Redesigning a nanobody against an ACT domain-containing protein

The target is an ACT domain-containing protein from Desulfobacteraceae, and the sequence used may be one domain of a longer chain. ACT domains are small folds, often found in proteins regulated by amino acids. The binder is a nanobody that reaches the target through its three variable loops, CDR1, CDR2 and CDR3. Structures and outcomes alike are computed, not measured, so whether any of these designs really binds is unknown.

Target sequence: MEYIRIIAKDRKGLLTEVSELVGRHDINIDAINALSEKGYAQIKLATADNDRALSVLNEAGFKGVPDDNILVGIKDTPGELGRISRQLSENDIDIRAITMIEQNQGINIVAIVTDRDAKAKEILDDILVK

Starting nanobody sequence: QVQLVESGGGSVQAGGSLRLSCAASGSIFEVIRYGWFRQAPGKEREGVAALGAIFGKTYYANSVKGRFTVSLDNAKNTVYLQMNSLKPEDTALYYCAALVRLTPSKFKPGLYNYWGQGTQVTVSA

Predicted complex (target, then binder):
Amino acid sequence: MEYIRIIAKDRKGLLTEVSELVGRHDINIDAINALSEKGYAQIKLATADNDRALSVLNEAGFKGVPDDNILVGIKDTPGELGRISRQLSENDIDIRAITMIEQNQGINIVAIVTDRDAKAKEILDDILVK
Amino acid sequence: QVQLVESGGGSVQAGGSLRLSCAASGSIFEVIRYGWFRQAPGKEREGVAALGAIFGKTYYANSVKGRFTVSLDNAKNTVYLQMNSLKPEDTALYYCAALVRLTPSKFKPGLYNYWGQGTQVTVSA
Repeated sequence: MEYIRIIAKDRKGLLTEVSELVGRHDINIDAINALSEKGYAQIKLATADNDRALSVLNEAGFKGVPDDNILVGIKDTPGELGRISRQLSENDIDIRAITMIEQNQGINIVAIVTDRDAKAKEILDDILVK
Repeated sequence: QVQLVESGGGSVQAGGSLRLSCAASGSIFEVIRYGWFRQAPGKEREGVAALGAIFGKTYYANSVKGRFTVSLDNAKNTVYLQMNSLKPEDTALYYCAALVRLTPSKFKPGLYNYWGQGTQVTVSA
């Protein structure tokens, strides 16, 4: 079962907003899980059509990515993304894609795709969004 | 350059509690993880507890799980180690340390870049 992840600032009714929006577009939800941590809410969603669900959600202003993306929190300071990228490169990990997802309270949430995601997650453990 | 200053050490009877503090200053935005280490005379420095600076993920040595709690006050940039149910075996010089590199290793002292001077904890039987 493939999932997508929605990251948003934590607020009441977020789960309802997401599920109703997806439902209004006639996309069946197969599984849904929501977590709140450190001012962020994360919704994991499995649907009958994840690509379309992701498109619908992103167009409505939600920040969603496929679940296989690595999500990390980095401090919002100059050069920090470069520092993290260099440390991955020093461990023989090639970054294939980087997406800036959201910023809150001086932390940037970044989605990363690598050529060695399992190893990357071990190295990034201190900064992973769970 | 990160400066770390420990306080709160002292003498306590077995079964007692102490809270250690570690005030962090300087380039603390570089810190990925804070660690508490301890060293008894004639022994190597060993990891006790650690805390991720961004999301607060905690790690504990097996010998202290359930008894010690590490936390961070972001407003004061102060890391705490709450030590409960203290045993004579916990007697050591306790160090606060800061790590600025990404690594899966939690408690290798050689990977930590900045160290405090240490604070003595003595637990009597």

Residues in both chains are numbered sequentially along the sequences shown, not by an antibody scheme.

The site on the target is mixed. Gly73, Ile107, Ile109 and Ile127 offer a mostly nonpolar surface. Around it lie acidic residues (Glu37, Glu90, Glu122, Asp125, Asp126) and basic ones (Lys38, Lys75, Arg83, Lys130). In the starting model, binder Ile54 and Phe55 in CDR2 cover the nonpolar part, joined from CDR3 by Leu102, which reaches target Ile84, Gln87, Ile123, Leu124 and Ile127. Binder Arg33, Lys57, Arg101 and Lys106 form salt bridges with target acids. Each design below is compared with the best sequence so far, called the parent sequence.

1. So here's the deal with the K57R variant: it is predicted to bind the target better, and it becomes the new parent sequence. Position 57 is in CDR2, where Lys57 packs on target Asp125 and forms a salt bridge with it. Arg57 pairs with target Glu37 instead, and its side chain hydrogen-bonds to the backbone of Leu128. It also packs on Lys130, despite the like charge. The gain comes even though binder Tyr59 loses its hydrogen bonds to Asp125 and Asp126, and Arg101 its salt bridge with Glu90. Arginine's larger head group, able to hydrogen-bond with several partners, probably suits this spot better than lysine's single amine.

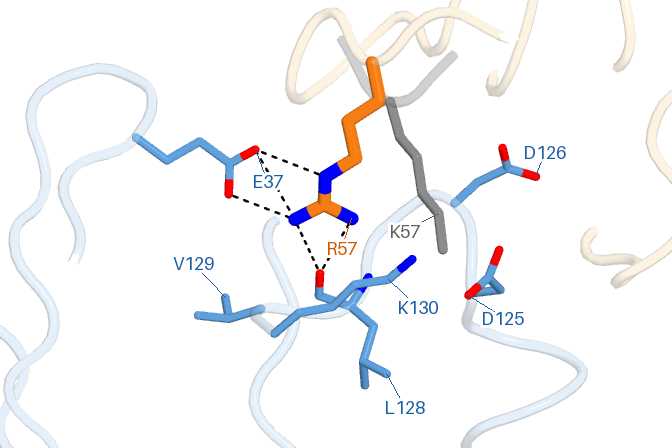
Close-up of K57R, with the old side chain in gray, the new one in orange and target residues Glu37, Asp125, Asp126, Leu128, Val129 and Lys130 in blue. Throughout, dashed lines are the polar contacts of just the one model drawn; the text follows the consensus of the predictions, so the two can differ.

2. For the V100L + R101G variant, the interface with the target is predicted to be no better and no worse, so the parent sequence stays. Both positions are in CDR3. Val100 hydrogen-bonds through its backbone to target Arg83 and Gln87, and Leu100 does the same. Arg101 has only slight contact with Gln87 in this parent, and so does Gly101. With so little changed in the contacts, an even result is unsurprising.

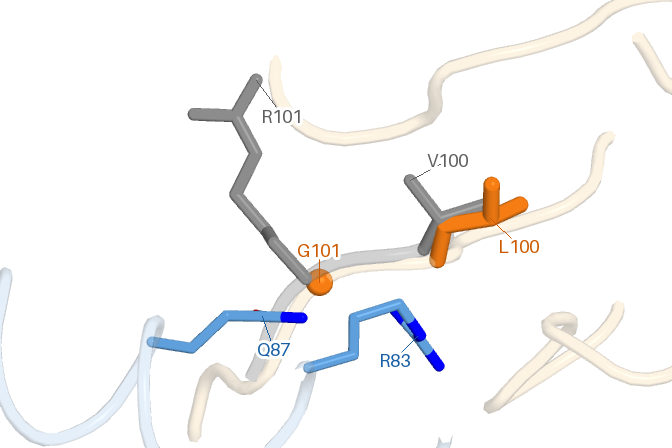
Close-up of V100L + R101G, with target residues Arg83 and Gln87.

3. With E30L, the hold of the binder on the target is expected to be unchanged, and the parent sequence stays. Glu30, in CDR1, packs on target Arg83 and hydrogen-bonds to it through its backbone. Leu30 keeps both contacts. The glutamate's charge apparently adds little here, since no salt bridge with Arg83 appears in the model.

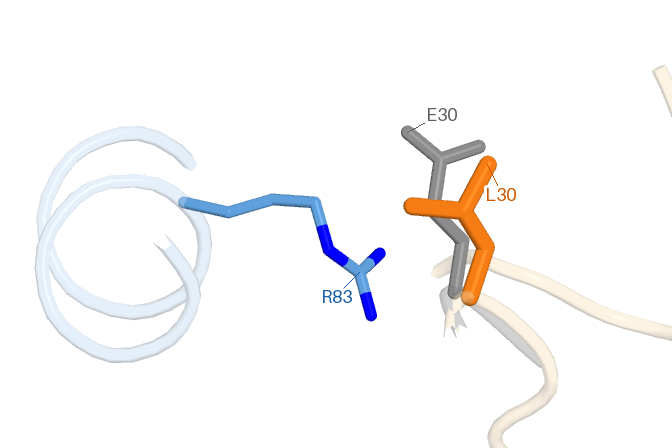
Close-up of E30L, with target residue Arg83.

4. I54F + K106H is predicted to be worse than the parent sequence, which is kept. In CDR2, Ile54 packs on target Gly73, Lys75, Ile107 and Ile127. Phe54 gains Ile74 and a backbone hydrogen bond to Lys38 but loses Ile127. In CDR3, Lys106 has a salt bridge with Asp125, while His106 is left with only a glancing contact. The larger ring at 54 and the weaker positive charge at 106 may each cost something, but the pair cannot be separated.

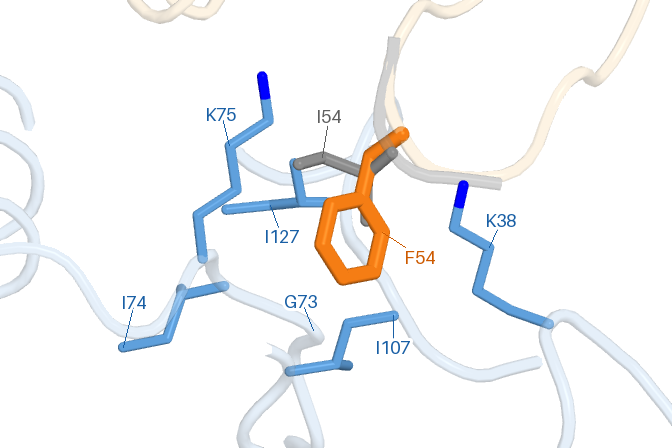
Close-up of I54F, with target residues Lys38, Gly73, Ile74, Lys75, Ile107 and Ile127.

5. Predicted binding after P104S is the same, and the parent sequence does not change. Pro104 sits in CDR3 and packs on target Glu122, and Ser104 packs there too. The smaller, polar side chain seems to be tolerated because this contact is modest to begin with.

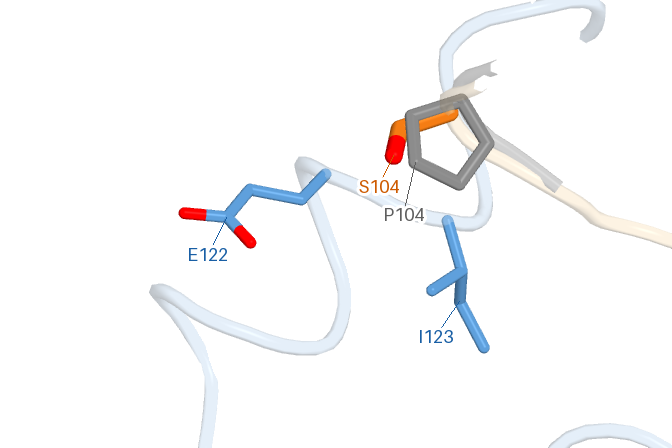
Close-up of P104S, with target residues Glu122 and Ile123.

6. Effect on affinity, V100I: none expected, so the parent sequence stays. Val100 meets the target through backbone hydrogen bonds to Arg83 and Gln87, and Ile100 retains both. Because the backbone does the work, one extra carbon on the side chain probably matters little.

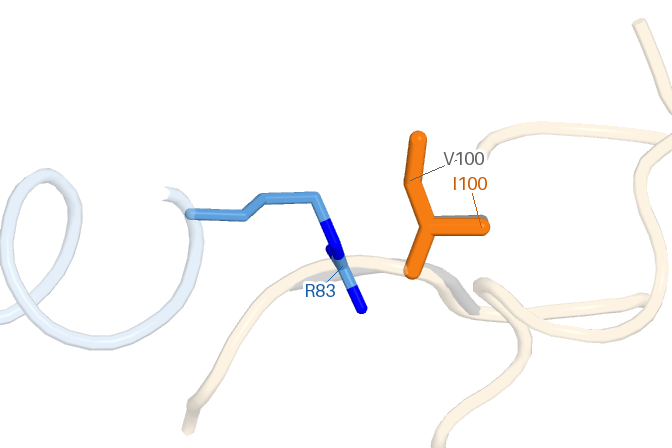
Close-up of V100I, with target residue Arg83.

7. So here's the deal with the R57K + V100A variant: it is predicted to bind the target worse, and the parent sequence is kept. Arg57 gives up its salt bridge with target Glu37 and its hydrogen bond to the backbone of Leu128, and Lys57 returns to a salt bridge with Asp125. Binder Tyr59 regains a hydrogen bond to Asp126. In CDR3, Ala100 keeps the backbone bond to Arg83 but not the one to Gln87. The loss fits the first design, where arginine did better than lysine at 57, though V100A may contribute.

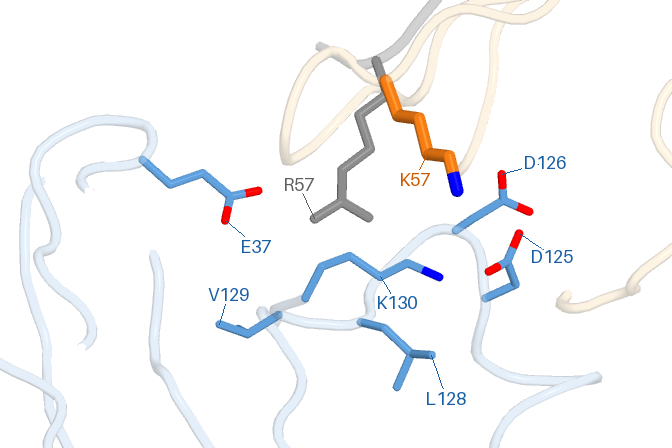
Close-up of R57K, with target residues Glu37, Asp125, Asp126, Leu128, Val129 and Lys130.

8. For the R57E + R101Y variant, the interface with the target is predicted to be far worse, and the parent sequence stays. Glu57 loses the contacts with target Glu37 and Leu128 and keeps only a faint touch on Lys130. Tyr101, in CDR3, now packs on Gln87, where Arg101 made little contact. Putting a negative charge beside Glu37, Asp125 and Asp126 is the likelier cause, although the share owed to R101Y is unknown.

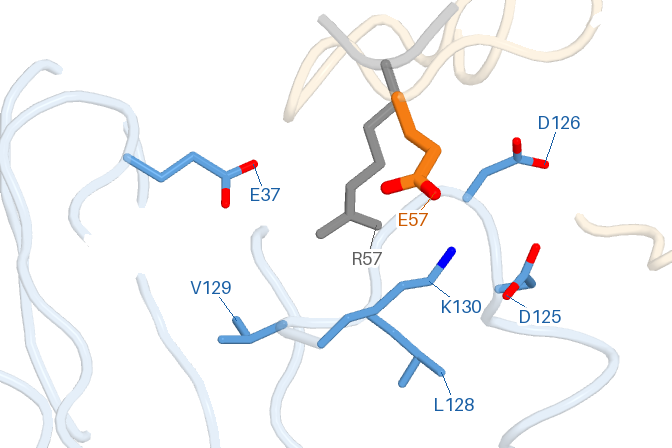
Close-up of R57E, with target residues Glu37, Asp125, Asp126, Leu128, Val129 and Lys130.

9. With L102T + P104S, the hold of the binder on the target is predicted to tighten, and this becomes the new parent sequence. Leu102 packs broadly on target Ile84, Gln87, Ile123, Leu124 and Ile127. Thr102 packs only on Leu124 and Asp126, but its side chain hydrogen-bonds to the backbones of Ile123 and Asp126, and its own backbone keeps the bond to Gln87. Ser104 moves from Glu122 to Asp125. Elsewhere, binder Val31 gains a backbone hydrogen bond to Lys75, and Arg101 regains its salt bridge with Glu90. P104S alone was neutral, which points to L102T and its new polar contacts, unless the two mutations work only together.

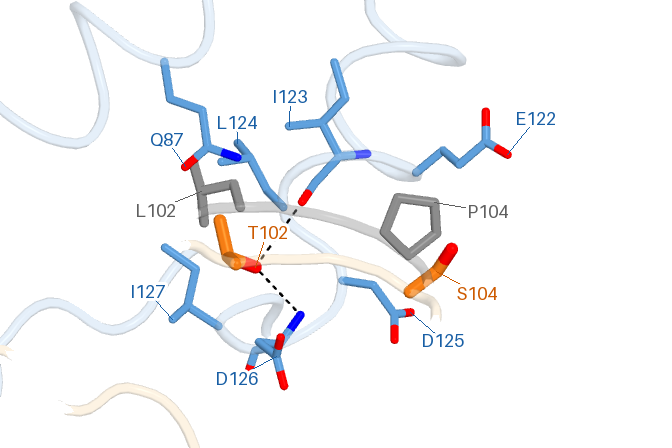
Close-up of L102T + P104S, with target residues Gln87, Glu122, Ile123, Leu124, Asp125, Asp126 and Ile127.

10. I54V is predicted to be about equal to the parent sequence, which is retained. Ile54 now packs on target Gly73, Lys75 and Ile107. Val54 keeps all three and also touches Ile127. The two side chains are both branched and nonpolar, so the patch probably accepts either.

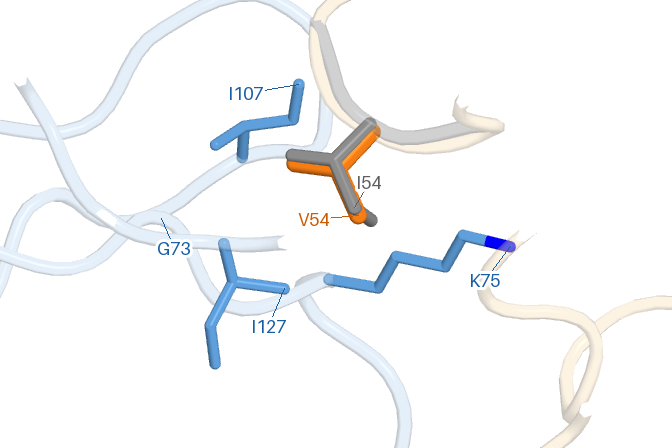
Close-up of I54V, with target residues Gly73, Lys75, Ile107 and Ile127.

11. Predicted binding after E30L + I54V is the same, and the parent sequence stays. Leu30 keeps the backbone hydrogen bond to target Arg83 and adds packing on it, while Val54 again reaches Ile127 as well as Gly73, Lys75 and Ile107. Binder Phe29 loses its contact with Thr77. These small shifts seem to cancel out.

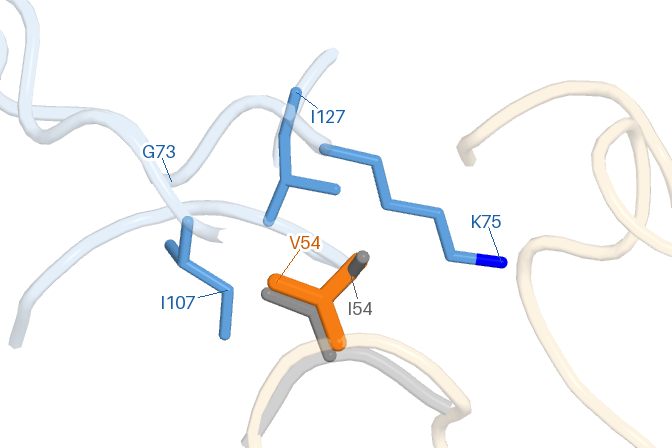
Close-up of I54V from the E30L + I54V design, with target residues Gly73, Lys75, Ile107 and Ile127.

12. Effect on affinity, F55D + S104G: strongly detrimental, by prediction, and the parent sequence is kept. Phe55, in CDR2, packs on target Glu37, Gly73, Ile109, Ile127 and Val129, and Ser104 packs on Asp125. The model of the variant is too uncertain for its contacts to be read. Replacing a large aromatic ring with a charged aspartate on a nonpolar surface is a plausible cause, but S104G was changed as well.

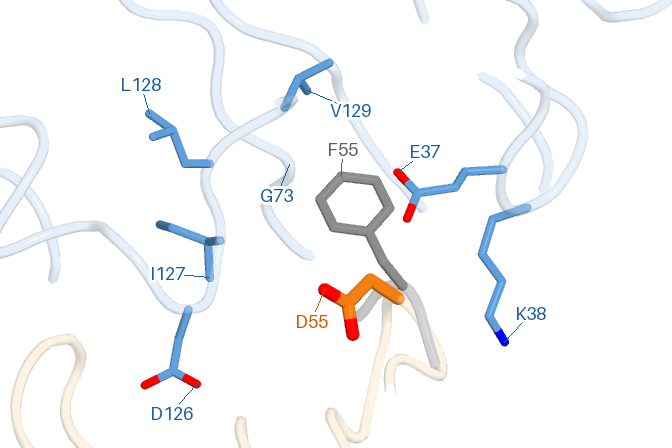
Close-up of F55D, with the variant laid onto the earlier design's pose, and target residues Glu37, Lys38, Gly73, Asp126, Ile127, Leu128 and Val129.

13. So here's the deal with the E30L variant, now tested in the newer parent sequence: it is predicted to bind about the same, and the parent stays. The backbone hydrogen bond from position 30 to target Arg83 persists, and Leu30 adds packing on that residue. The extra contact brings no predicted gain, so it is probably worth little.

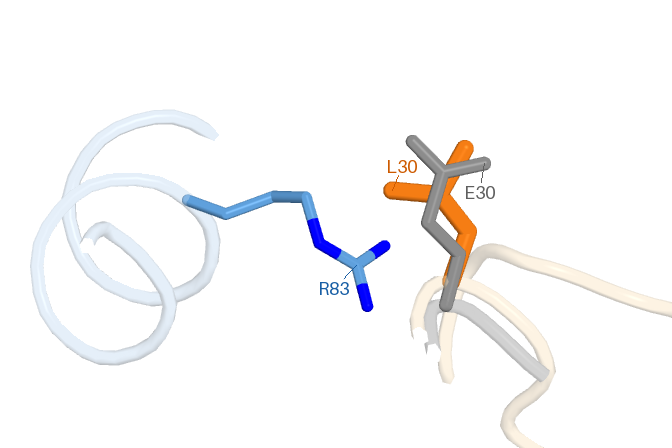
Close-up of E30L, with target residue Arg83.

14. For the I28W + R57Q variant, the interface with the target is predicted to be worse, and the parent sequence is retained. In CDR1, both Ile28 and Trp28 only graze target Lys75. In CDR2, Gln57 hydrogen-bonds to the backbone of Asp126 but loses Arg57's salt bridge with Glu37 and its bond to Leu128. Losing the positive charge near these acids likely hurts, though I28W cannot be ruled out.

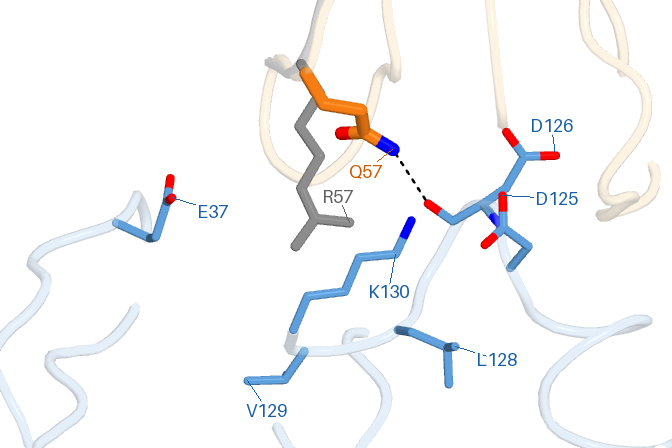
Close-up of R57Q, with target residues Glu37, Asp125, Asp126, Leu128, Val129 and Lys130.

15. With R33S + F55I, the hold of the binder on the target is predicted to loosen greatly, and the parent sequence stays. Arg33, in CDR1, forms a salt bridge with target Asp126, and Phe55 packs across Glu37, Gly73, Ile109, Ile127 and Val129. The variant's placement is too uncertain to show what replaces these contacts. Serine cannot form the salt bridge and isoleucine has no aromatic ring, so either loss could matter.

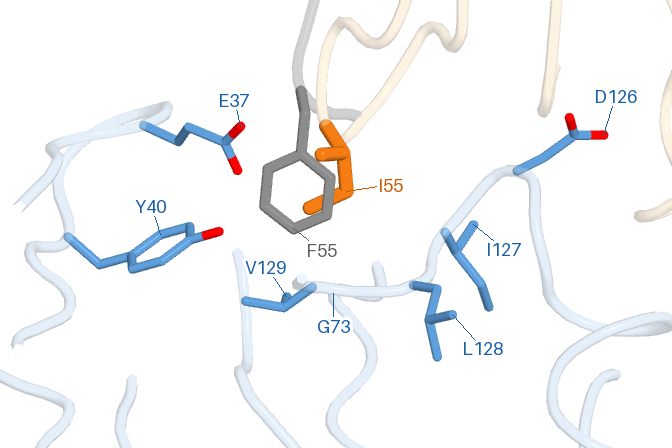
Close-up of F55I, with target residues Glu37, Tyr40, Gly73, Asp126, Ile127, Leu128 and Val129.

16. E30I is predicted to be about equal to the parent sequence, which does not change. Ile30 keeps the backbone hydrogen bond to target Arg83, the one contact Glu30 makes in this parent. As with leucine, the side chain here seems to matter less than the backbone.

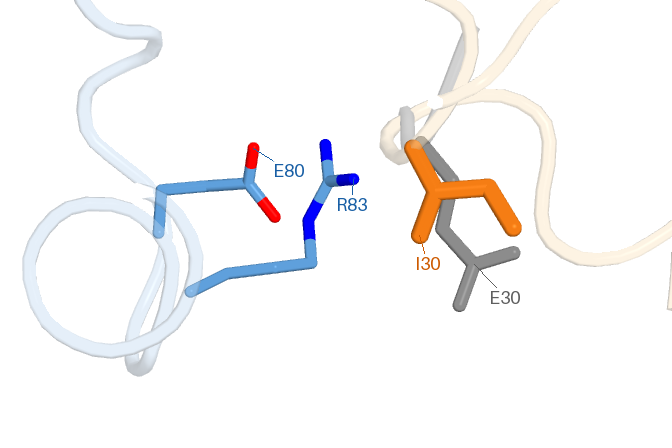
Close-up of E30I, with target residues Glu80 and Arg83.

17. Predicted binding after V31E is weaker, and the parent sequence is kept. Val31, in CDR1, hydrogen-bonds through its backbone to target Lys75. Glu31 packs on Lys75 but loses that bond and sits close to Glu80, while binder Phe29 loses its contact with Thr77. Repulsion between the two glutamates probably contributes.

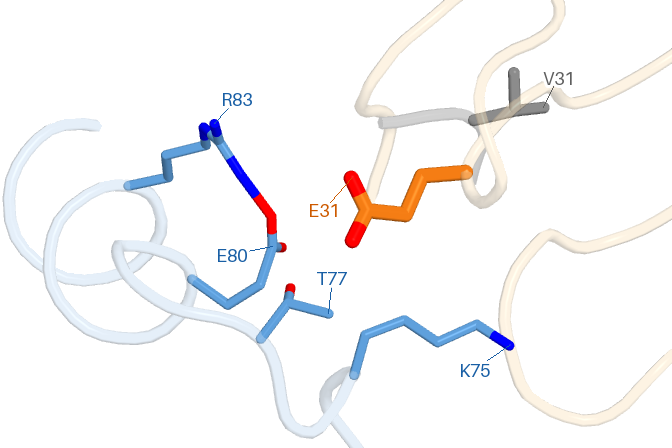
Close-up of V31E, with target residues Lys75, Thr77, Glu80 and Arg83.

18. Effect on affinity, I54E + T102L: strongly detrimental, by prediction, so the parent sequence stays. Glu54 gains salt bridges with target Lys38 and Lys75 but keeps packing only on Ile107, losing Gly73. Leu102 recovers its broad packing on Ile84, Gln87, Ile123, Leu124 and Ile127 at the cost of Thr102's side-chain hydrogen bonds to Ile123 and Asp126. A charge on the nonpolar patch and the loss of those polar bonds could both be to blame, and the design does not separate them.

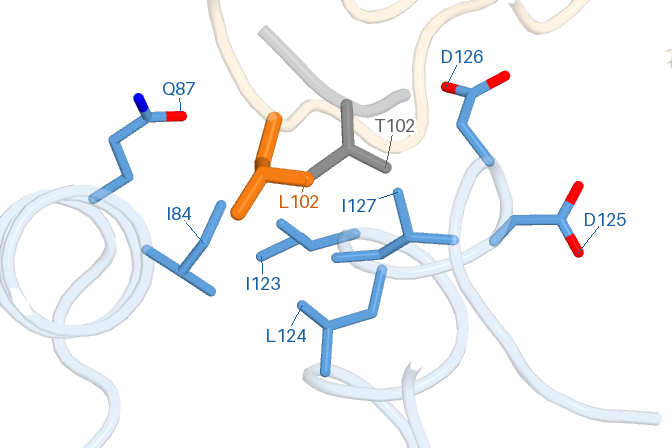
Close-up of T102L, with target residues Ile84, Gln87, Ile123, Leu124, Asp125, Asp126 and Ile127.

The best design overall is the ninth, which carries K57R, L102T and P104S and is predicted to bind far better than the starting nanobody.

Final nanobody sequence: QVQLVESGGGSVQAGGSLRLSCAASGSIFEVIRYGWFRQAPGKEREGVAALGAIFGRTYYANSVKGRFTVSLDNAKNTVYLQMNSLKPEDTALYYCAALVRTTSSKFKPGLYNYWGQGTQVTVSA

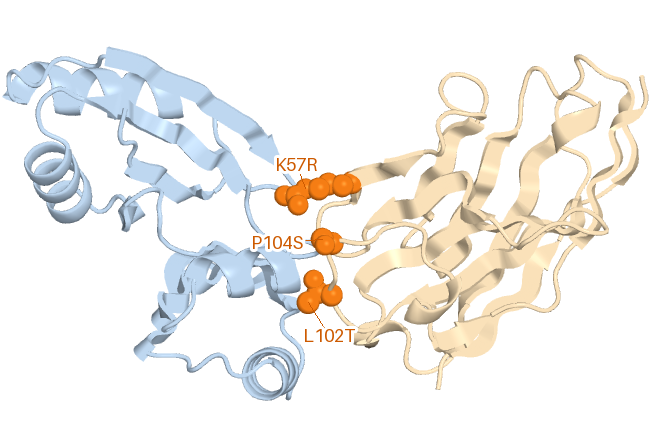
The whole final complex, with the target in pale blue, the binder in pale orange and the side chains that differ from the start as orange spheres.

What this target wants from a binder, as far as the predictions go, is a nonpolar CDR2 center with well-placed charge and polarity around it. At position 57 they favor arginine, which meets target Glu37 and the backbone of Leu128. Lysine, glutamine and glutamate all fare worse there, glutamate worst, although each of those losses came with a second mutation. At 54 they favor a branched nonpolar residue, either isoleucine or valine. Phenylalanine and glutamate appear only in losing pairs, so the case against them is suggestive.

Phenylalanine at 55 looks important for covering Gly73, Ile109, Ile127 and Val129, since both designs that replace it fall far behind, again alongside other changes. Threonine at 102 is favored for its hydrogen bonds to the target backbone, with serine at 104 an acceptable companion. Keeping Arg33 and Lys106, which pair with Asp126 and Asp125, is prudent but not proven by any single mutation.

Positions 30 and 100 are more forgiving, because they meet the target mainly through their backbones. Leucine or isoleucine is tolerated at both. At 31, valine is preferred to glutamate, the clearest warning against adding negative charge near Glu80. More generally, the predictions advise against acidic side chains facing this target's own acids, and against giving up well-placed polar contacts merely to gain more nonpolar packing.